# Designing a minibinder against holo-[acyl-carrier-protein] synthase

The target was holo-[acyl-carrier-protein] synthase from Anoxynatronum.

Target sequence: MIIAIGVDIVEISRIQRAMEKSPRFLERILRSSEIKRLMDKGLPVSSAAGYFAAKEAVSKVLGTGIGKIAWHEIEICHDDAGAPGVTLFGSARQIADRKGIDQILVSISHDRCSAIATALGQKMDTRG

Starting binder sequence: MPEATLYVYVDVEKNENSEEKLREVDEVVQEVVKEFGGKVREYRAESEDGMFVEYFISGDAEHVLEVAERLVERLIEVFRKYRSQ

A model of the two together, with the target as the first chain:
Amino acid sequence: MIIAIGVDIVEISRIQRAMEKSPRFLERILRSSEIKRLMDKGLPVSSAAGYFAAKEAVSKVLGTGIGKIAWHEIEICHDDAGAPGVTLFGSARQIADRKGIDQILVSISHDRCSAIATALGQKMDTRG
Amino acid sequence: MPEATLYVYVDVEKNENSEEKLREVDEVVQEVVKEFGGKVREYRAESEDGMFVEYFISGDAEHVLEVAERLVERLIEVFRKYRSQ
């Protein structure tokens, strides 16, 4: 059962400017595992914007936005096929539990101008 | 009868095109919501570097997913209009 859907669209130029203004911008937003994956791809700004949009979309599914949860409480991970997944820590996990959100699915795409992320918060049948 | 909420957050760079972009975003959202008959609320904010709009769309969970997919397709086209050649 779908409980909430978050869509975040961010212009890549916003992320590029933030990275230029602050050398530690990505470290403030991304976990070390996420940074390593970006570094393996040559640190493309479009991919960084994708992570940013994904974490914002997930925070909307939780109903909080960033502020009440920390950026690092959301991890965007990838399975063996490269499909993205979401792991929650700390307050973000507690909020998801309280809302009955058992799983968050995420989709990330981008072109030259924008990164788009969609997050789906689901309640699985958990009585078994 | 399960209901879900779709949150749409659009974050654009603050420049001479920002108001027009957000106007076009609003037109797209209103057209799509009209098609599906859902309720929509809007929140807009501005920061030093950006302009933001957030839409809260509620309705039947199955239809809300269709709305989200349609909005992504339509909104991508709005931003493509401002891509330099």
């Amino acid at each position: 059962m779908i409980i909430a859907i978050g869509v975040d669209i961010v212009e890549i130029s916003r992320i590029q400017r933030a990275m230029e203004k602050s050398p530690r911008f990505l470290e403030r937003i991304l976990r070390s595992s996420e940074i390593k994956r970006l570094m393996d791809k040559g640190l493309p700004v479009s991919s960084a914007a994708g992570y940013f949009a994904a974490k914002e979309a997930v925070s909307k599914v939780l109903g909080t936005g960033i502020g009440k949860i920390a950026w690092h409480e959301i991890e965007i991970c990838h399975d063996d096929a490269g499909a993205p997944g979401v792991t929650l820590f700390g307050s973000a996990r507690q909020i998801a539990d309280r809302k009955g959100i058992d799983q968050i699915l995420v989709s990330i795409s981008h072109d030259r101008c924008s990164a788009i992320a969609t997050a789906l918060g689901q309640k699985m049948d958990t009585r078994g | 009868m399960p209901e879900a909420t779709l949150y749409v957050y659009v974050d654009v760079e603050k420049n001479e095109n920002s108001e027009e972009k957000l106007r076009e975003v609003d037109e797209v959202v209103q057209e799509v919501v009209k098609e599906f008959g859902g309720k929509v609320r809007e929140y807009r904010a501005e920061s030093e570097d950006g302009m933001f709009v957030e839409y809260f769309i509620s309705g039947d969970a199955e239809h809300v997913l269709e709305v989200a997919e349609r909005l992504v397709e339509r909104l991508i086209e709005v931003f493509r209009k401002y891509r330099s050649q």

All structures and binding effects described here were computed predictions that would need testing by experiment.

## Mutant 1: Val8 to Thr and Ala61 to Met

With Val8 to Thr and Ala61 to Met, the predicted affinity of the binder for the target fell. Thr8, in the binder's first strand, rested against target Val7, and Met61, in its second helix, against target Ile2, where the original side chains had only grazed them. Binder Pro2 lost contact with target Met1. The closer contacts did not explain the decline, and the starting design remained the incumbent, the best design so far.

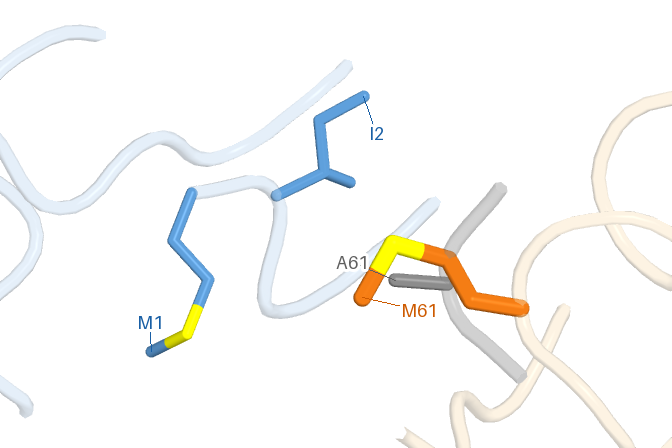
Ala61 to Met near target Met1 and Ile2, with the old side chain gray, the new one orange and target residues blue. The close-ups each come from a single predicted structure, whose polar contacts are dashed; the discussion ignores those that don't recur across predictions.

## Mutant 2: Phe79 to Lys

The Phe79 to Lys mutant showed poorer predicted binding. In the second helix, Phe79 had lain against target Ile9 and Glu11. Lysine still reached Ile9 and formed a salt bridge with Glu11, but that target glutamate lost its backbone pairing with binder Asp11 and its contact with binder Val12. The new charge pair apparently did not repay the disturbance to the strand, and the swap was discarded.

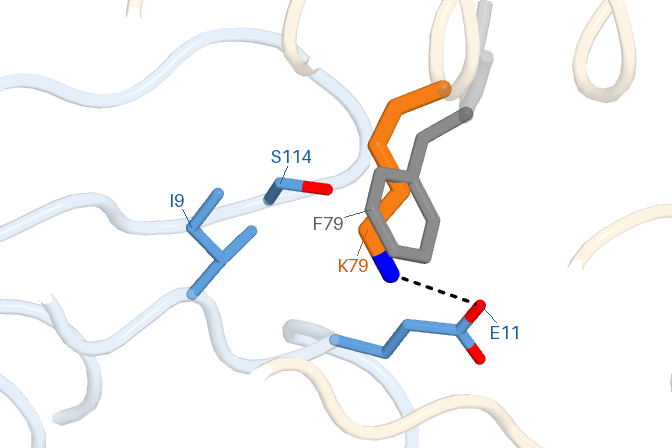
Phe79 to Lys beside target Ile9, Glu11 and Ser114.

## Mutant 3: Phe52 to Tyr and Ala61 to Arg

Engineered into the incumbent, Phe52 to Tyr and Ala61 to Arg roughly preserved modelled binding. In the binder's third strand, Tyr52 gave up the contact that phenylalanine had made with target Arg14. The long Arg61 reached target Met1 and Ile2, while binder Pro2 parted from Met1. Gains and losses may have cancelled, and neither swap was kept.

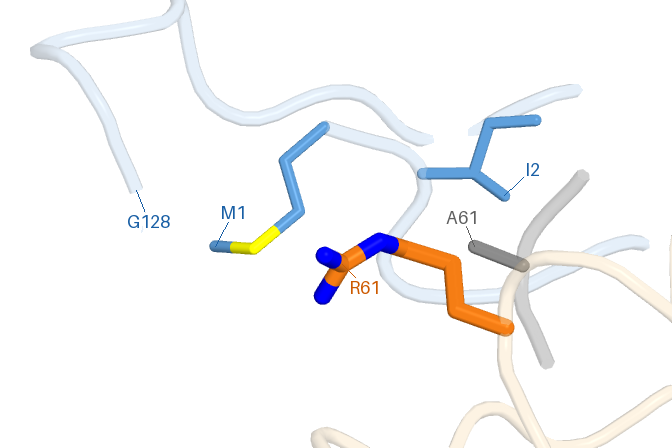
Ala61 to Arg with target Met1, Ile2 and Gly128.

## Mutant 4: Phe79 to Met

With Phe79 to Met, the computed affinity rose. Methionine stayed against target Glu11 but lost the ring's contact with target Ile9, and binder Pro2 left target Met1, so the contacts alone did not explain the gain. A flexible, uncharged side chain may have fitted more easily here, while sparing the backbone pairing that lysine had disturbed. This mutant became the incumbent.

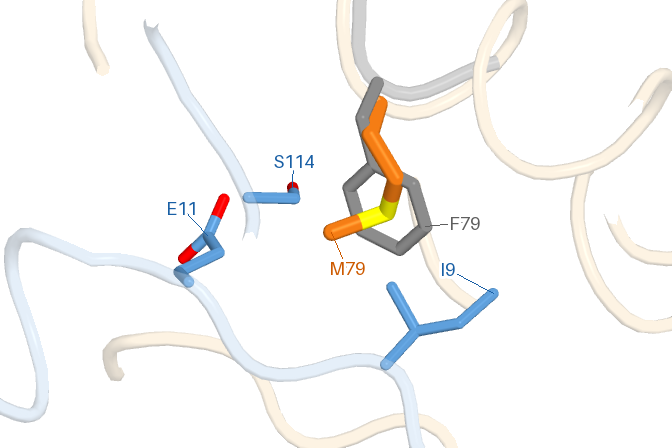
Phe79 to Met beside target Ile9, Glu11 and Ser114.

## Mutant 5: Val72 to Asp and Leu75 to Val

The mutant carrying Val72 to Asp and Leu75 to Val showed weaker predicted binding. In the second helix, position 72 traded a nonpolar contact with target Val7 for a hydrogen bond to target Thr118, while the shorter Val75 still met target Ile9. Stripping water from a carboxylate is costly, which may have mattered on this hydrophobic surface, although the swaps were not tested separately. Both were dropped.

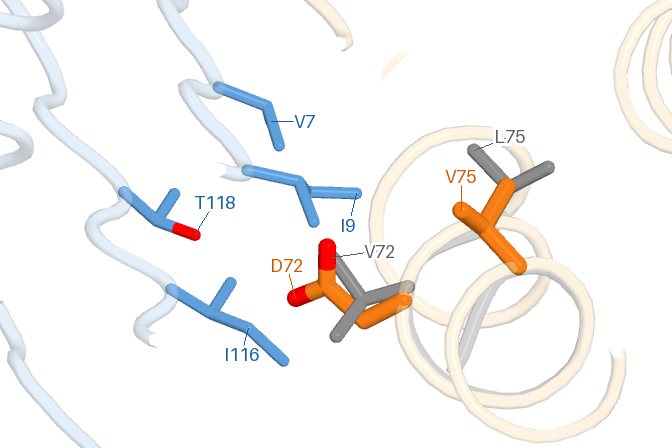
Val72 to Asp and Leu75 to Val with target Val7, Ile9, Ile116 and Thr118.

## Mutant 6: Glu54 to Val and Gln85 to Asn

Introduced into the incumbent, Glu54 to Val and Gln85 to Asn loosened modelled binding. Glu54, in the third strand, had formed a salt bridge with target Lys60; valine touched that lysine but could not pair with its charge. The binder's last residue made no lasting target contact as either Gln85 or Asn85. The lost bridge was therefore the likelier cause, and the incumbent stood.

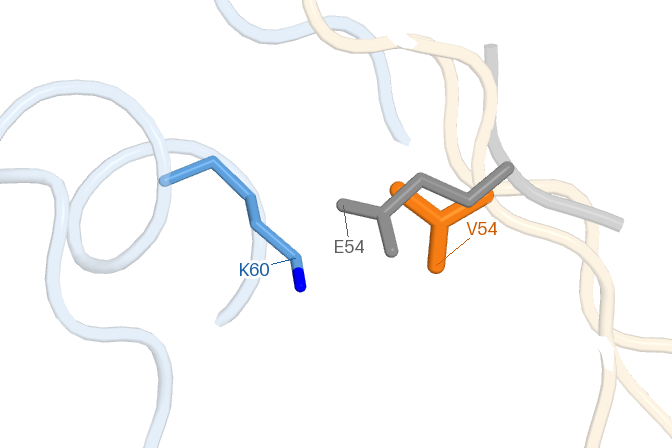
Glu54 to Val next to target Lys60.

## Mutant 7: Ala68 to Met and Met79 to Ser

With Ala68 to Met and Met79 to Ser, predicted affinity fell sharply. Met68 pressed against target Ile5 and Val7, which alanine had only brushed, but binder Val72 lost its hold on Val7. Ser79 exchanged contact with target Glu11 for a hydrogen bond to target Ser114, and binder Arg83 approached the similarly charged target Arg112. Added bulk at one site and lost bulk at the other may have unseated the second helix. Neither swap was retained.

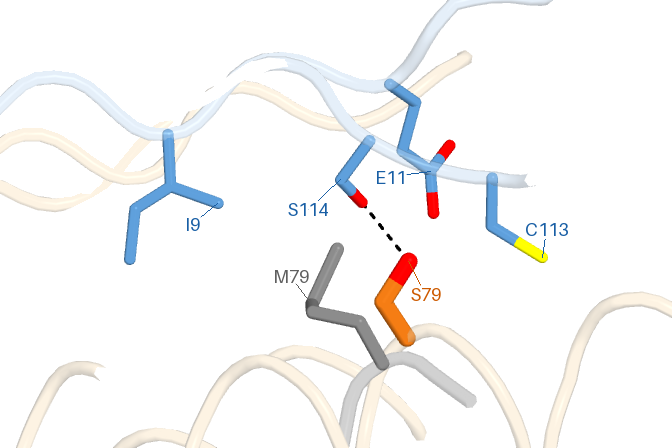
Met79 to Ser among target Ile9, Glu11, Cys113 and Ser114.

## Mutant 8: Asp11 to Thr

The Asp11 to Thr mutant showed much poorer computed binding. In the first strand, Asp11 had made backbone hydrogen bonds with target Ile9 and Glu11, touched target Val10 and formed a salt bridge with target Arg14. Threonine kept the Ile9 bond and still touched Arg14, but lost the rest. New nonpolar contacts from binder Val8, Val10 and Met79 did not compensate, nor did removing a negative charge near target Glu56. The carboxylate seemed to anchor this end of the strand, and Asp11 stayed.

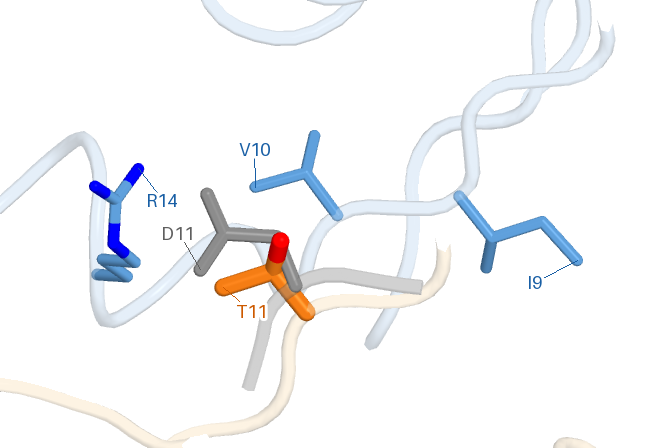
Asp11 to Thr with target Ile9, Val10 and Arg14.

## Mutant 9: Leu75 to Tyr and Met79 to Ile

Built into the incumbent, Leu75 to Tyr and Met79 to Ile greatly loosened predicted binding. Tyr75 kept contact with target Ile9 and added a hydrogen bond to target Ser114. Ile79 left target Glu11 and merely skimmed target Asp111 and Ser114. Binder Val72 also lost target Val7, and binder Arg80 its salt bridge with Asp111, suggesting that the larger ring, the branched isoleucine or both had shifted the second helix. The pair was rejected.

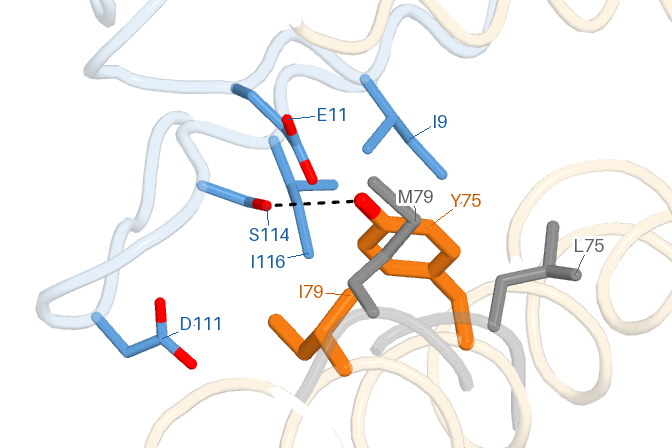
Leu75 to Tyr and Met79 to Ile with target Ile9, Glu11, Asp111, Ser114 and Ile116.

## Mutant 10: Lys21 to Gln

With Lys21 to Gln, the expected affinity stayed about where it was. In the first helix, a salt bridge to target Glu11 became a hydrogen bond, and elsewhere binder Met79 gained contact with target Ile9. A neutral polar partner for the glutamate seemed sufficient but offered no advantage, so Lys21 remained.

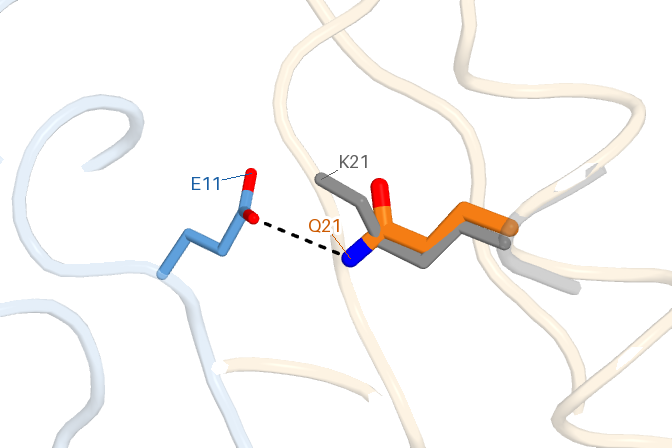
Lys21 to Gln next to target Glu11.

## Mutant 11: Ala61 to Glu

The Ala61 to Glu mutant showed essentially unchanged predicted binding. Glutamate made fuller contact with target Ile2 than alanine had, and binder Thr5 gained a backbone hydrogen bond with target Ile3. Binder Arg83, however, drew near target Arg112, a possible repulsion. Once again a longer side chain at position 61 brought no net benefit, and alanine stayed.

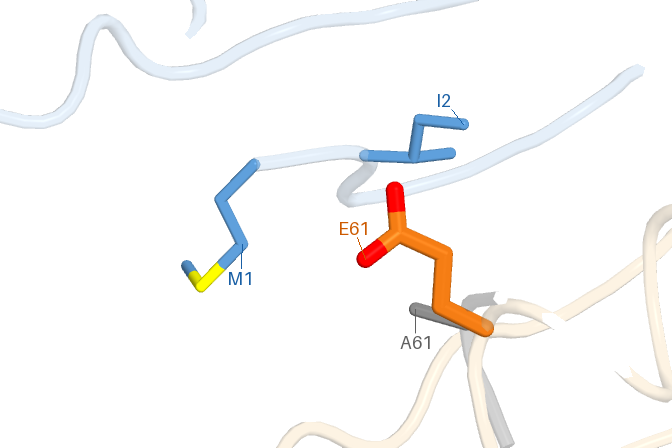
Ala61 to Glu near target Met1 and Ile2.

## Mutant 12: Tyr7 to Glu and Tyr9 to Lys

Engineered into the incumbent, Tyr7 to Glu and Tyr9 to Lys greatly tightened modelled binding. Both first-strand tyrosines had leaned on target Lys60, and Tyr9 also on target Asp8. Their replacements kept the Lys60 contacts and the backbone hydrogen bonds to target Ile5, Val7 and Ile9. Lys9 left Asp8 and formed a salt bridge with target Glu56, despite lying near the positive Lys60. Binder Thr5 also paired with the backbone of target Ile3, and binder Val8 settled against target Val7.

Charged side chains probably suited this charged patch better than aromatic rings, though neither swap could be credited alone. Both joined Met79 in the new incumbent.

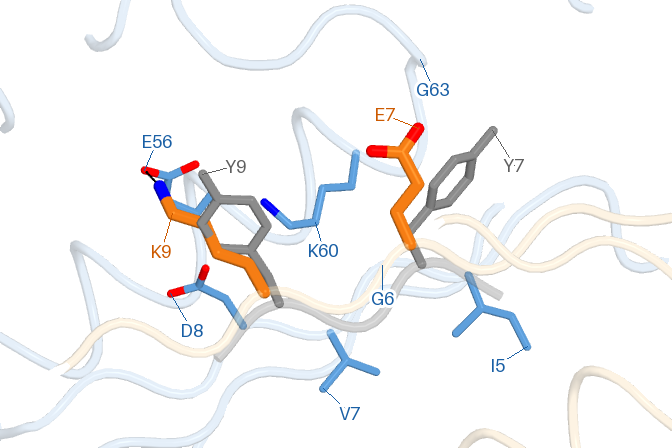
Tyr7 to Glu and Tyr9 to Lys with target residues including Ile5, Val7, Asp8, Glu56 and Lys60.

## Mutant 13: Ala61 to Tyr and Val64 to Ser

With Ala61 to Tyr and Val64 to Ser, computed affinity held roughly level. Tyr61 found no stable partner on the target, and Ser64 kept only a trace of valine's contact with target Ile5. This end of the second helix appeared tolerant of change, but neither swap was adopted.

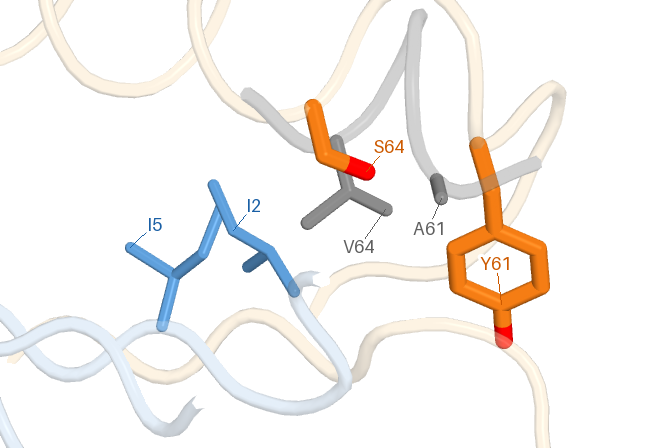
Ala61 to Tyr and Val64 to Ser near target Ile2 and Ile5.

## Mutant 14: Leu71 to Val and Ile76 to Val

The mutant combining Leu71 to Val and Ile76 to Val showed about the same predicted binding. In the second helix, position 71 had no persistent target contact before or after, and Val76 reached target Ile116 as isoleucine had. A smaller hydrophobic side chain seemingly served that contact equally well. The incumbent was unchanged.

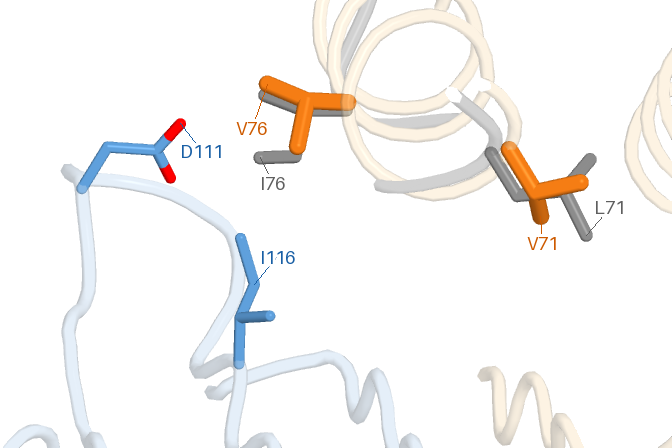
Leu71 to Val and Ile76 to Val with target Asp111 and Ile116.

## Mutant 15: Ala68 to Ile

Placed in the incumbent, Ala68 to Ile loosened predicted binding. Alanine by now sat against target Ile5, and isoleucine did the same. However, binder Leu65 lost contact with Ile5, and binder Thr5 its backbone bond with target Ile3. The extra bulk probably wedged the surfaces apart, outweighing any relief as binder Lys9 drew away from the charge of target Lys60. Ala68 was retained.

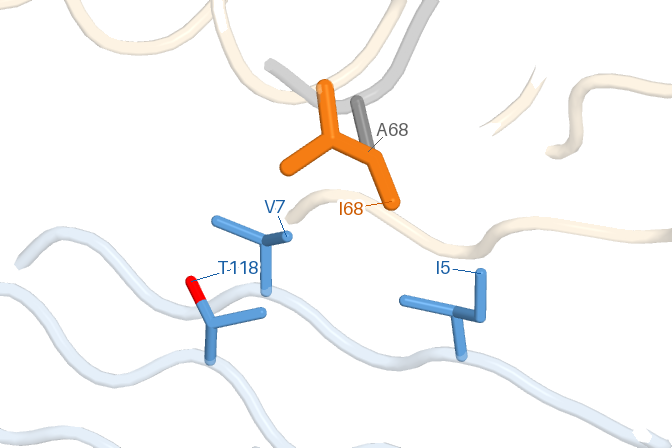
Ala68 to Ile beside target Ile5, Val7 and Thr118.

## Mutant 16: Asp11 to Glu

With Asp11 to Glu, modelled affinity stayed near that of the incumbent. The longer side chain preserved the backbone pairing and the salt bridge to target Arg14. It also reached target Phe52, but came close to the acidic target Asp8 and Glu56. Set beside the threonine result, this suggested that negative charge mattered more here than length. Aspartate was kept.

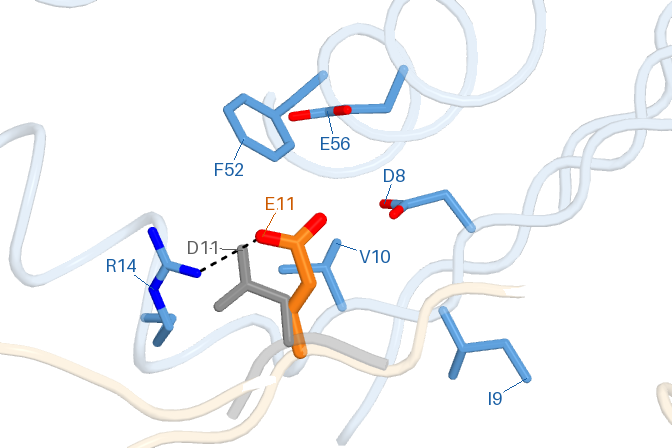
Asp11 to Glu among target Asp8, Ile9, Val10, Arg14, Phe52 and Glu56.

## Mutant 17: Val8 to Leu

The Val8 to Leu mutant showed little change in computed binding. Either side chain lay against target Val7 from the first strand. Binder Val64 lost contact with target Ile5, while the charges of binder Lys9 and target Lys60 moved apart. The site appeared to accept a larger aliphatic residue without rewarding it, so Val8 stayed.

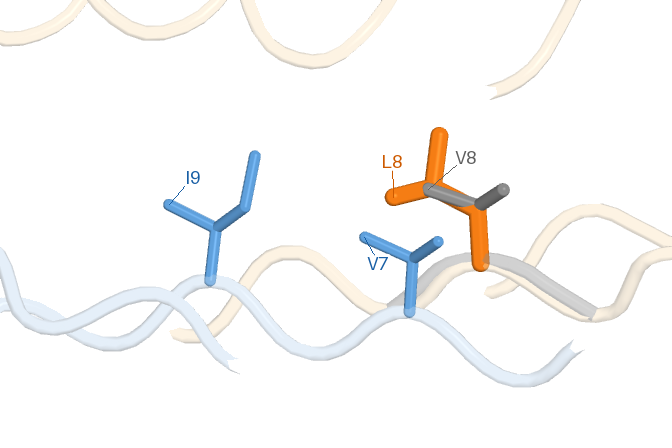
Val8 to Leu beside target Val7 and Ile9.

## Mutant 18: Ser47 to Asp and Gly59 to Met

Added to the incumbent, Ser47 to Asp and Gly59 to Met tightened predicted binding. Ser47, in a loop, had not engaged the target consistently, whereas aspartate formed a salt bridge with target Arg14. Binder Asp11 lay less snugly against that arginine but kept its own bridge. Position 59, in the third strand, remained without a regular target partner, though binder Val64 gained contact with target Ile2. The new charge pair was a plausible cause, but an indirect effect of Met59 could not be excluded. Both swaps were carried forward.

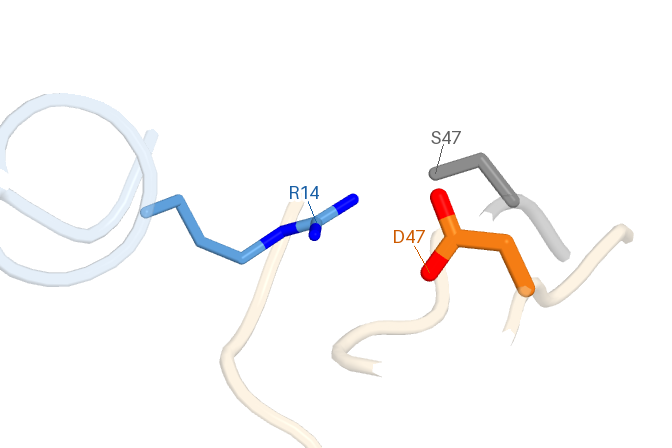
Ser47 to Asp next to target Arg14.

## Mutant 19: Leu6 to Asn and Met79 to Lys

With Leu6 to Asn and Met79 to Lys, predicted affinity fell steeply. In the incumbent, Leu6 of the first strand had rested on target Ile5, and Met79 on target Ile9 and Glu11. The mutant could not be placed reliably on the target, so its contacts were unknown. Polar residues at both hydrophobic sites may have undermined the interface, and the swaps were discarded.

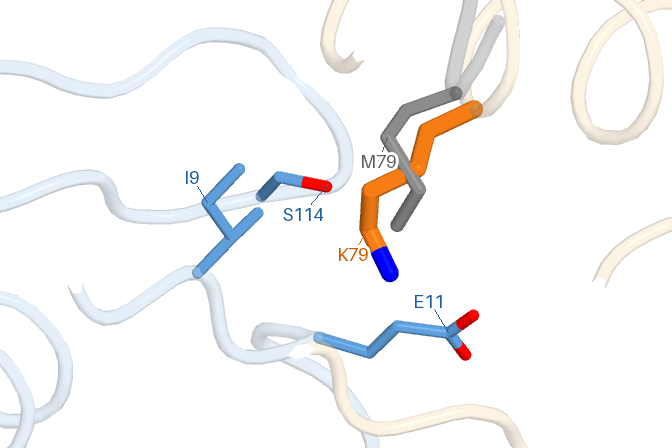
Met79 to Lys with target Ile9, Glu11 and Ser114.

## The final design and what the target favored

The best design was mutant 18, which carried Tyr7 to Glu, Tyr9 to Lys, Ser47 to Asp, Gly59 to Met and Phe79 to Met. Its predicted binding was far better than that of the starting design, and its interface was modelled with confidence.

Final binder sequence: MPEATLEVKVDVEKNENSEEKLREVDEVVQEVVKEFGGKVREYRAEDEDGMFVEYFISMDAEHVLEVAERLVERLIEVMRKYRSQ

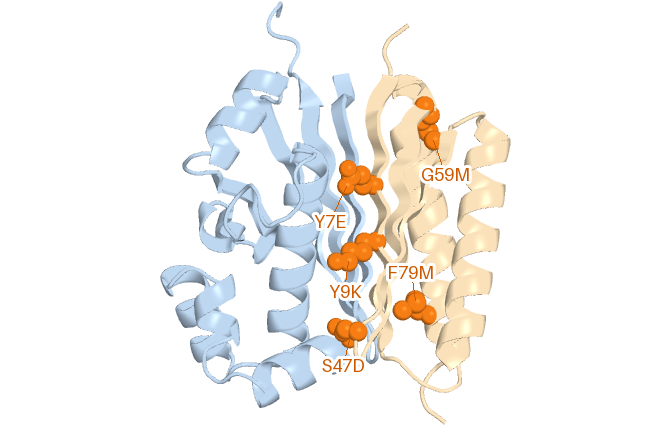
The final complex, with the target pale blue, the binder pale orange and side chains that differed from the start as orange spheres.

The predictions favored a binder whose first strand paired, through the backbone of positions 5, 7, 9 and 11, with the target strand from Ile3 to Glu11. Nonpolar side chains covered target Ile5, Val7 and Ile9: binder Leu6, Val8 and Val10 from the strand, and Leu65, Ala68, Val72, Leu75 and Met79 from the second helix. Among the residues tried, small alanine fared best at 68 and flexible methionine at 79.

Around this core, the predictions favored complementary charges: acidic residues at binder positions 11 and 47 for target Arg14, Glu54 for target Lys60, and the Glu7 and Lys9 pair facing target Lys60 and Glu56. They disfavored mutants that removed the acid at binder position 11 or 54, enlarged 68, or put polar residues into the hydrophobic core, and they gave no reward for lengthening 61. A new hydrogen bond or salt bridge brought no predicted gain when strand pairing or helix packing was lost along with it.